A tryptophan, flanked by a cysteine on one side and followed by a proline-containing loop, is the landmark of this site. It belongs to a histidine phosphatase family protein from Rhodospirillaceae, and the binder is a 67-residue minibinder built from three helices. All structures and binding effects on this page are model predictions, not experimental findings.

Target sequence: MSRRPRAVVLGLLRHGTTDWNREGRLQGRAERALDPAEEARLRGAALPALPRFDAVRVSPLQRTRQTAAALATGMPGWPGATAEDSLVEMDWGAWEGCRPADLRRDPGSGFAAAEAQGLDLMPPGGESPRMVQDRLSRWLAVLDRPTLAVTHKGVIRALLALAHDWPMLGRAPAKLDWQALHAMLVVDGRPRPWCYNLPLVAAPARSGNGAGPA

Starting binder sequence: MFFFLFFFSPSASPAERKALRTQALIIERSDKRFLRNTNPSPEDRELLEAMLEVSEEVLRLLKEQRR

Here is the predicted structure of the unmutated complex.
Amino acid sequence: MSRRPRAVVLGLLRHGTTDWNREGRLQGRAERALDPAEEARLRGAALPALPRFDAVRVSPLQRTRQTAAALATGMPGWPGATAEDSLVEMDWGAWEGCRPADLRRDPGSGFAAAEAQGLDLMPPGGESPRMVQDRLSRWLAVLDRPTLAVTHKGVIRALLALAHDWPMLGRAPAKLDWQALHAMLVVDGRPRPWCYNLPLVAAPARSGNGAGPA
Amino acid sequence: MFFFLFFFSPSASPAERKALRTQALIIERSDKRFLRNTNPSPEDRELLEAMLEVSEEVLRLLKEQRR
Repeated sequence: MSRRPRAVVLGLLRHGTTDWNREGRLQGRAERALDPAEEARLRGAALPALPRFDAVRVSPLQRTRQTAAALATGMPGWPGATAEDSLVEMDWGAWEGCRPADLRRDPGSGFAAAEAQGLDLMPPGGESPRMVQDRLSRWLAVLDRPTLAVTHKGVIRALLALAHDWPMLGRAPAKLDWQALHAMLVVDGRPRPWCYNLPLVAAPARSGNGAGPA
Repeated sequence: MFFFLFFFSPSASPAERKALRTQALIIERSDKRFLRNTNPSPEDRELLEAMLEVSEEVLRLLKEQRR
């Protein structure tokens, strides 16, 4: 008689704001540091007391590593962050540094047609959201303890799509706050919807910026 | 329970109290939905029910503090 598989808590947190977020530019694998004011805000922030995490995995990119380091400053008992290559942002290829609005206005870019492909959107020389899901599924299969992932919008969207069977066409299944903590329950390596938009308690910041491109 | 009281400080700002209330409401609704719609293991059910109880207590205490 097989036991029902246990759920593994997966927390999802996007990195803090960078200059390319403020400018509305696709970042992908390109390295941009956190804004100094954003790094300061995160040093005074706290995650919700629940859910609890036994591990922190961080995308290897600078902005996610800076986010994890800033949070660790103000949170006693932080487990220490370990880099996780599966959490790296979607590779936006030739479109990195570009504004989606500019790309949509340029019929020669192919961006609008690519957007219509949903999970199979393929930036030239990059990777599709489906390819992101594939590498994440391999990581999720070996996830064995409550884990906070400090990662990127493209990764979180790919997981949202996987959890909701969303083809990334039309209305998203949830409107995520890109400065909040989201959490899913992973069962048999498959993410299930759970808690979205859990606010952090943040110390006052001089000029707080919203997450992501405006 | 003990760390719970640290987050429920009487000197918490209005913004901090709002965040705590929002966290508790989200957890309460999400745990109820998950428990209703799935058949979790006994260990996972115990965890979710404990989180639900904590969330309900937070909401009660925040309501009493506004008096």

The tryptophan is target Trp194. Around it lie oily residues (Val9, Leu50, Leu185, Leu198), prolines (Pro48, Pro51, Pro199) and a basic stretch, Arg3 to Arg6, interrupted by Pro5. In the starting model, binder helix 2 runs along Trp194, Cys195, Leu198 and Pro199, with Ile26, Ile27 and Phe34 supplying greasy contacts. Helix 3 adds Leu48 and Met51 against Trp194, and sets Asp44 beside target Arg6. Helix 1 contributes less, chiefly Phe3 and Phe7.

## Variant 1: Phe3Arg, Glu16Gln, Ser55Ala

Binder Phe3, in helix 1, packs on target Arg52. Glu16, in helix 2, only grazes Val201, and Ser55, in helix 3, has no steady target contact. The three mutations together are predicted to be beneficial, and this variant becomes the best design so far. Arg3 now packs on Ala49, although it sits near the like-charged Arg52. Gln16 packs on Val201, and its side chain hydrogen-bonds to the backbone of Ala202 and Ala203. Ala55 still touches nothing. The neutral, polar Gln16 probably suits this backbone-rich edge, but the gain cannot be assigned to one mutation.

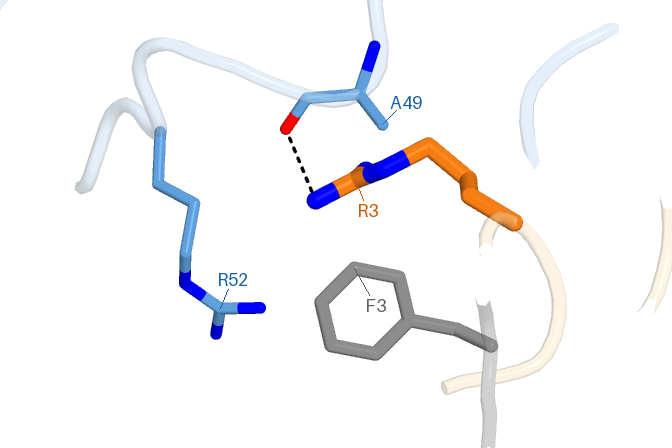
Close-up of Phe3Arg, with the old side chain in gray, the new one in orange and target residues Ala49 and Arg52 in blue. In every panel, a dashed line is a polar contact in that particular model; the description keeps to bonds found in a majority of the models.

## Variant 2: Phe7Tyr, Glu43Asp

In the best design so far, Phe7 of helix 1 has no steady target contact, while Glu43 of helix 3 packs on target Arg6. The pair ranks far lower, so neither mutation is kept. Tyr7 makes only slight contact with Ala49, Val201 and Ala202, and Asp43 moves to target Arg4. Elsewhere, binder Arg3 loses Ala49, Gln16 loses Val201, and Asn39 loses its backbone hydrogen bond to target Arg4. Asp43 keeps the negative charge but is shorter, which may weaken its reach toward the arginines; that alone hardly explains so large a drop.

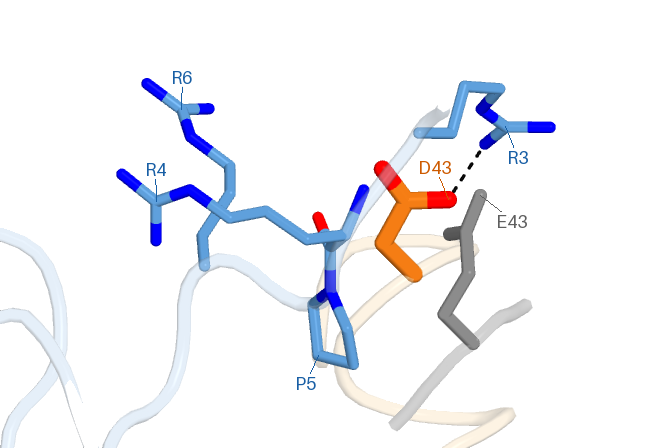
Close-up of Glu43Asp beside target residues Arg3, Arg4, Pro5 and Arg6.

## Variant 3: Thr38Tyr, Met51Phe

Thr38 sits in the loop between helices 2 and 3 without a steady target contact. Met51, in helix 3, packs on Leu50, Pro51 and Trp194. This variant is expected to be a much weaker binder, and the best design so far stands. Yet the local contacts look good: Tyr38 packs on Arg192, and Phe51 keeps its old neighbors while adding Val9. The losses lie elsewhere, at binder Arg3, Gln16 and Asn39, and the contacts do not explain the size of the fall.

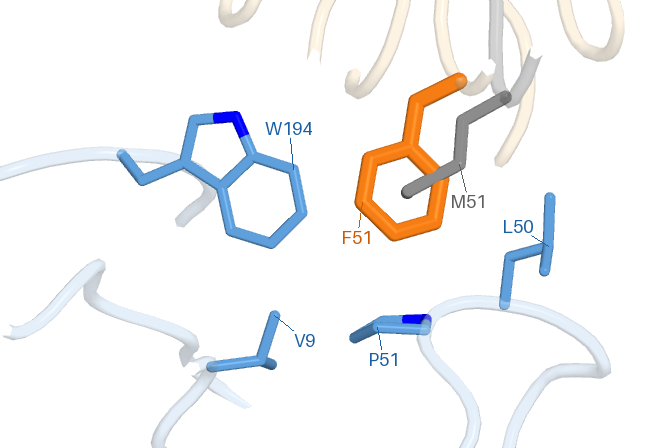
Close-up of Met51Phe with target residues Val9, Leu50, Pro51 and Trp194.

## Variant 4: Leu5Glu, Phe6Tyr

Both positions are in helix 1. Leu5 has no steady target contact, and Phe6 packs on target Pro204. Together the changes are predicted to be strongly deleterious, and they are dropped. Glu5 finds no target partner, and Tyr6 retains only a trace of the Pro204 contact. Met51 also loses Leu50. Replacing an oily residue with a charged one may disturb the binder's own packing, though this pair does not isolate Glu5 as the cause.

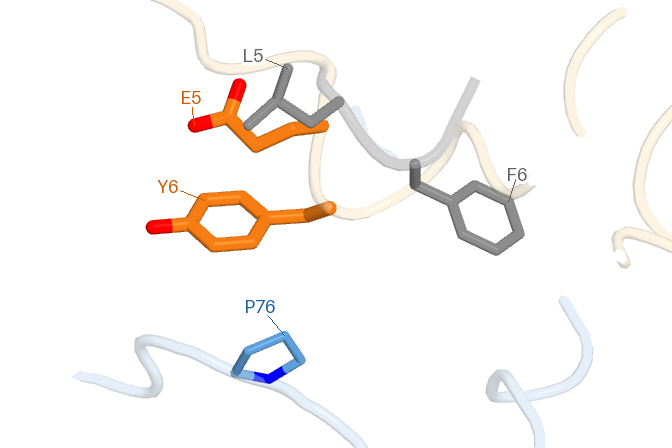
Close-up of Leu5Glu and Phe6Tyr, with the old binder laid onto the new pose and target residue Pro76 drawn.

## Variant 5: Phe6Tyr, Met51Phe

Here the Phe6 change returns with a different partner. Phe6 still starts out packed on Pro204, and Met51 on Leu50, Pro51 and Trp194. The result is predicted to be neutral, so the best design so far is unchanged. Tyr6 loses its steady target contact, while Phe51 again adds Val9 to the three residues Met51 touched. One plausible reading is that the extra aromatic contact offsets what is lost at Pro204.

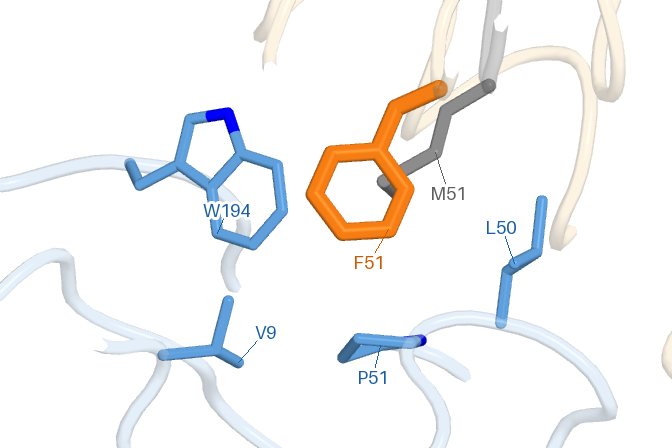
Close-up of Met51Phe, paired here with Phe6Tyr, near target residues Val9, Leu50, Pro51 and Trp194.

## Variant 6: Ala15Leu, Ala19Glu

These two small residues lie near the start of helix 2. Ala15 just brushes Val201, and Ala19 packs on it. The double mutant ranks far lower and is set aside. The model no longer places the binder with confidence, so there are no new contacts to interpret. A charged Glu19 is a poor match for oily Val201, and Leu15 adds bulk nearby; either could contribute.

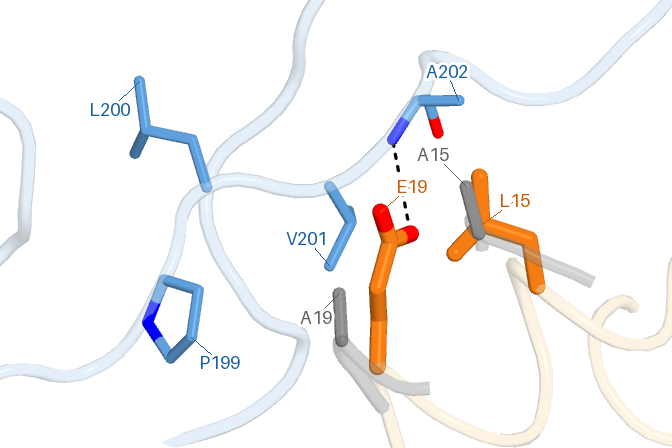
Close-up of Ala15Leu and Ala19Glu with target residues Pro199, Leu200, Val201 and Ala202.

## Variant 7: Asp31Tyr, Val54Trp

Asp31, in helix 2, hydrogen-bonds to Trp194. Val54, in helix 3, packs on Leu50. Swapping both for large aromatics is expected to give a much weaker binder, and the best design so far remains in place. No reliable pose emerges, so the fate of either contact is unknown. The likely problem is size, since both new side chains are much bulkier than the old ones.

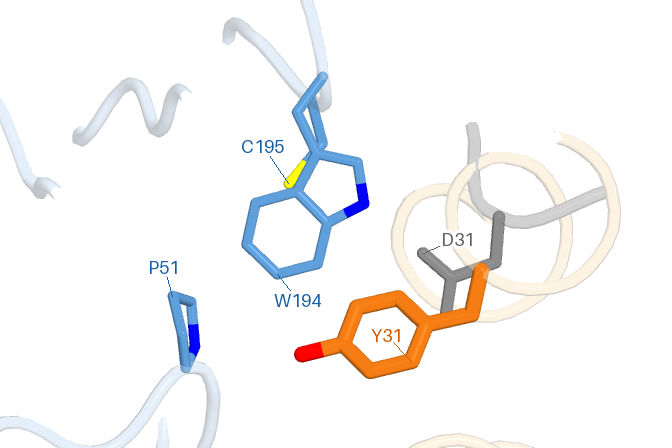
Close-up of Asp31Tyr by target residues Pro51, Trp194 and Cys195.

## Variant 8: Asp31Ser, Thr38Tyr

Asp31 again begins with its hydrogen bond to Trp194, and Thr38 with no steady contact. This combination is predicted to be beneficial and becomes the best design so far. Ser31 preserves the hydrogen bond to Trp194, and Tyr38 packs on Arg192. Glu43 now packs on target Arg3 and Arg4, and Asp44 on Pro5, while binder Arg3, Gln16 and Asn39 each lose a contact. An uncharged hydroxyl may fit better than an acid beside the tryptophan, but Tyr38 arrives at the same time and could share the credit.

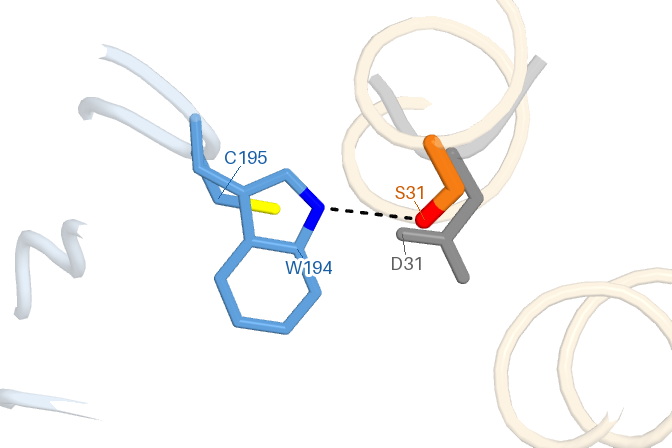
Close-up of Asp31Ser with target residues Trp194 and Cys195.

## Variant 9: Met1Gly, Thr22Ser

Met1, at the flexible start of the chain, makes marginal contact with Arg52. Thr22, in helix 2, packs on Pro199. With both changed, the design ranks lower, and the mutations are not carried forward. Gly1 touches nothing steadily, whereas Ser22 still packs on Pro199. Both replacements remove oily surface, a modest loss that may account for the result.

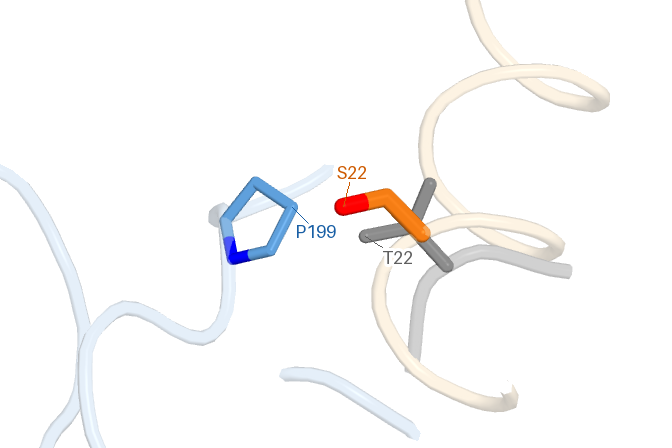
Close-up of Thr22Ser against target residue Pro199.

## Variant 10: Ala15Lys, Ser31Leu, Leu48Ile

Ala15 has no steady target contact in the current best design. Ser31 hydrogen-bonds to Trp194, and Leu48, in helix 3, packs on Leu185 and Trp194. The triple mutant is predicted to be strongly deleterious and is discarded. Its pose is too uncertain to read contacts from. Leu31 has no polar group with which to replace the serine's hydrogen bond, a probable part of the problem, though the other two mutations may matter as well.

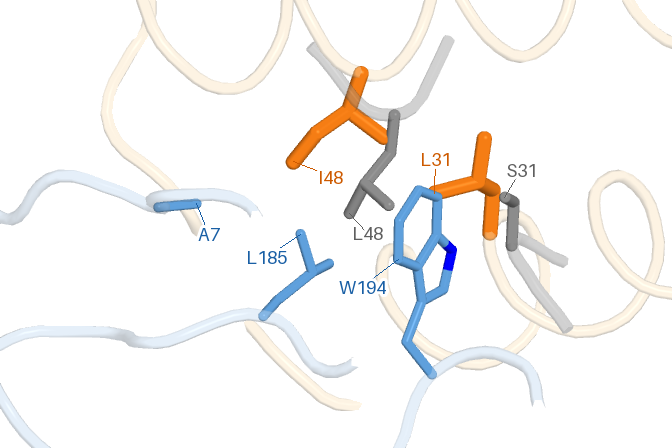
Close-up of Ser31Leu and Leu48Ile with target residues Ala7, Leu185 and Trp194.

## Variant 11: Met1Ala, Arg3Ala, Leu48Glu

Met1 makes its marginal contact with Arg52, the side chain of binder Arg3 hydrogen-bonds to the backbone of target Leu47, and Leu48 packs on Leu185 and Trp194. As a set, the changes are expected to yield a far weaker binder, and the best design so far holds. The model again offers no trustworthy placement. Glu48 would put a charge against an oily surface, which is the simplest suspect, while Ala3 also gives up a polar side chain.

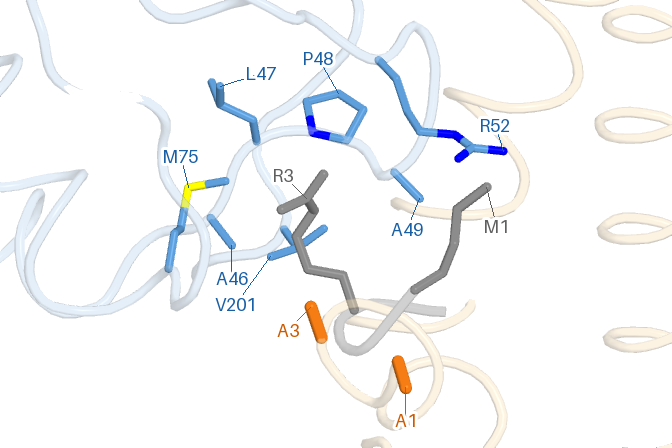
Close-up of Met1Ala and Arg3Ala, with the variant laid onto the earlier design's pose and target residues Ala46, Leu47, Pro48, Ala49, Arg52, Met75 and Val201 drawn.

## Variant 12: Phe7His, Leu48Pro

Phe7 packs on Val201 in this background, and Leu48 on Leu185 and Trp194. The pair ranks lower and is not kept. His7 has no steady target contact, and Pro48 holds Leu185 but loses Trp194. The whole pose shifts: binder Leu47 moves onto Val9 and Leu185, while Glu43 and Asp44 lose contacts with the basic stretch. Proline is a poor fit inside a helix, so Pro48 may be behind the shift.

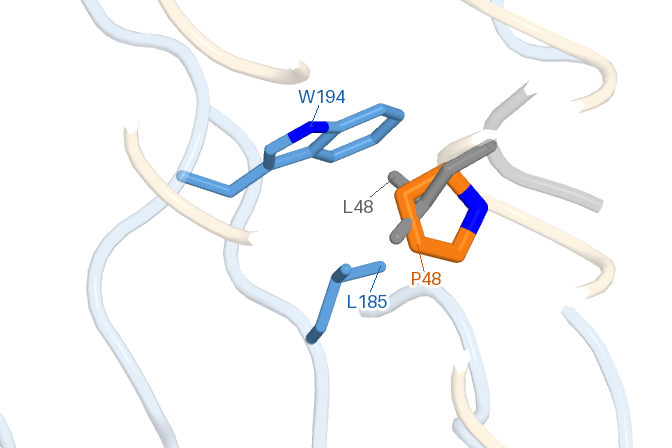
Close-up of Leu48Pro facing target residues Leu185 and Trp194.

## Variant 13: Phe7Tyr, Tyr38Phe, Met51Tyr

Phe7 packs on Val201, Tyr38 on Arg192, and Met51 on Leu50, Pro51 and Trp194. Changing all three is predicted to be neutral, and the best design so far stays. Tyr7 and Tyr51 keep the contacts of the residues they replace, and Phe38 adds Pro193 to Arg192. Aromatic character appears to matter more than the hydroxyl at position 38.

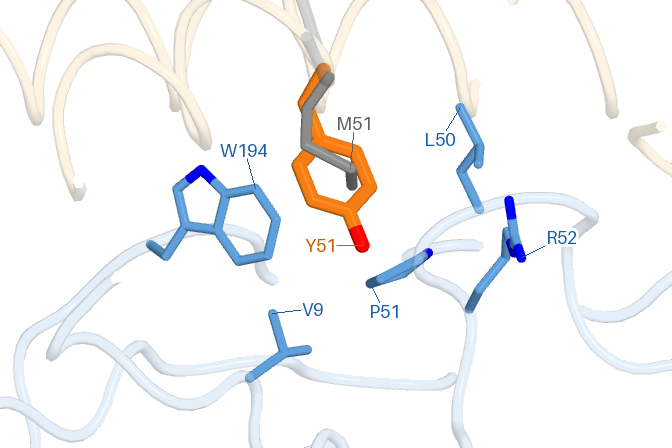
Close-up of Met51Tyr with target residues Val9, Leu50, Pro51, Arg52 and Trp194.

## Variant 14: Ala24Met, Met51Phe

Ala24, in helix 2, has no steady target contact, and Met51 packs on its usual trio of Leu50, Pro51 and Trp194. The double mutant is expected to be a stronger binder and becomes the best design so far. Met24 reaches Leu50, and Phe51 adds Val9. Gln16 packs on Val201 again, and binder Arg3 packs on Arg52 despite the like charge, while Asp44 loses Pro5. More oily surface around Leu50 is the likely benefit, shared between the two mutations.

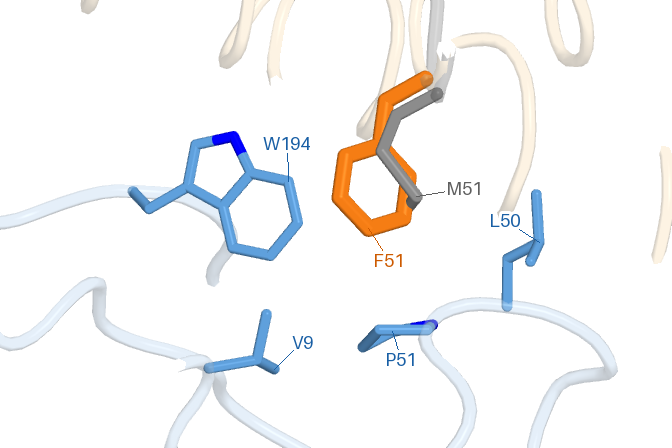
Close-up of Met51Phe, paired here with Ala24Met, among target residues Val9, Leu50, Pro51 and Trp194.

## Variant 15: Phe7Tyr, Leu47Met

Phe7 has no steady target contact in this background, and binder Leu47, in helix 3, packs on Pro5. The change is predicted to be neutral, so the best design so far is retained. Tyr7 makes faint contact with Val201 and Pro204, and Met47 keeps Pro5 while gaining Leu185. Leucine and methionine are similarly oily, which fits the even result.

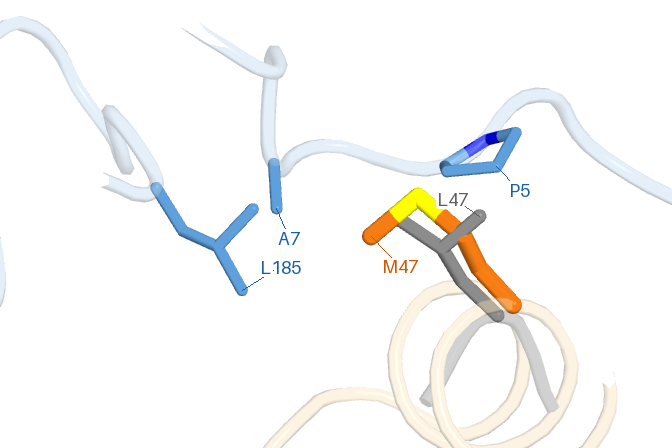
Close-up of Leu47Met with target residues Pro5, Ala7 and Leu185.

## The best design overall

The best design overall is the one carrying Phe3Arg, Glu16Gln, Ala24Met, Asp31Ser, Thr38Tyr, Met51Phe and Ser55Ala. It ranks far higher than the starting design, and its interface is modelled with confidence.

Final binder sequence: MFRFLFFFSPSASPAQRKALRTQMLIIERSSKRFLRNYNPSPEDRELLEAFLEVAEEVLRLLKEQRR

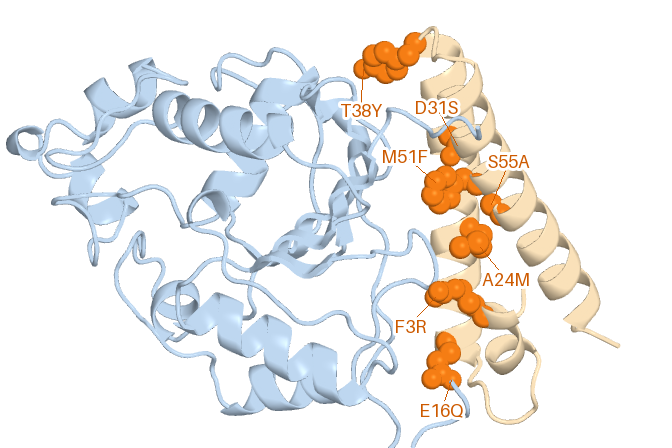
The whole final complex, with the target in pale blue, the binder in pale orange and the side chains that differ from the start as orange spheres.

## What this target wants from a binder

The predictions favor an oily core around Trp194, Leu50 and Leu185. Binder Ile26, Ile27, Phe34, Leu48 and residue 51 supply it. Position 51 accepts methionine, phenylalanine or tyrosine, with phenylalanine in the best design, though its benefit depends on the accompanying changes. Leu48 is best left alone: isoleucine, glutamate and proline all appear in lower-ranking variants, always with other mutations.

Next to Trp194, position 31 favors a small polar residue that can hydrogen-bond. Serine is in the best design, while tyrosine and leucine appear only in variants that lose a confident pose. At position 38, an aromatic residue can cover Arg192.

Toward the target's basic stretch, acids at 43 and 44 make sense. Glutamate looks safer than aspartate at 43, because Phe7Tyr, its partner in the failed pair, is neutral in other combinations. Near Val201, keep Ala19 small and uncharged, and treat added bulk or charge at Ala15 with caution. Thr22 and Val54 also look worth keeping, on thinner evidence.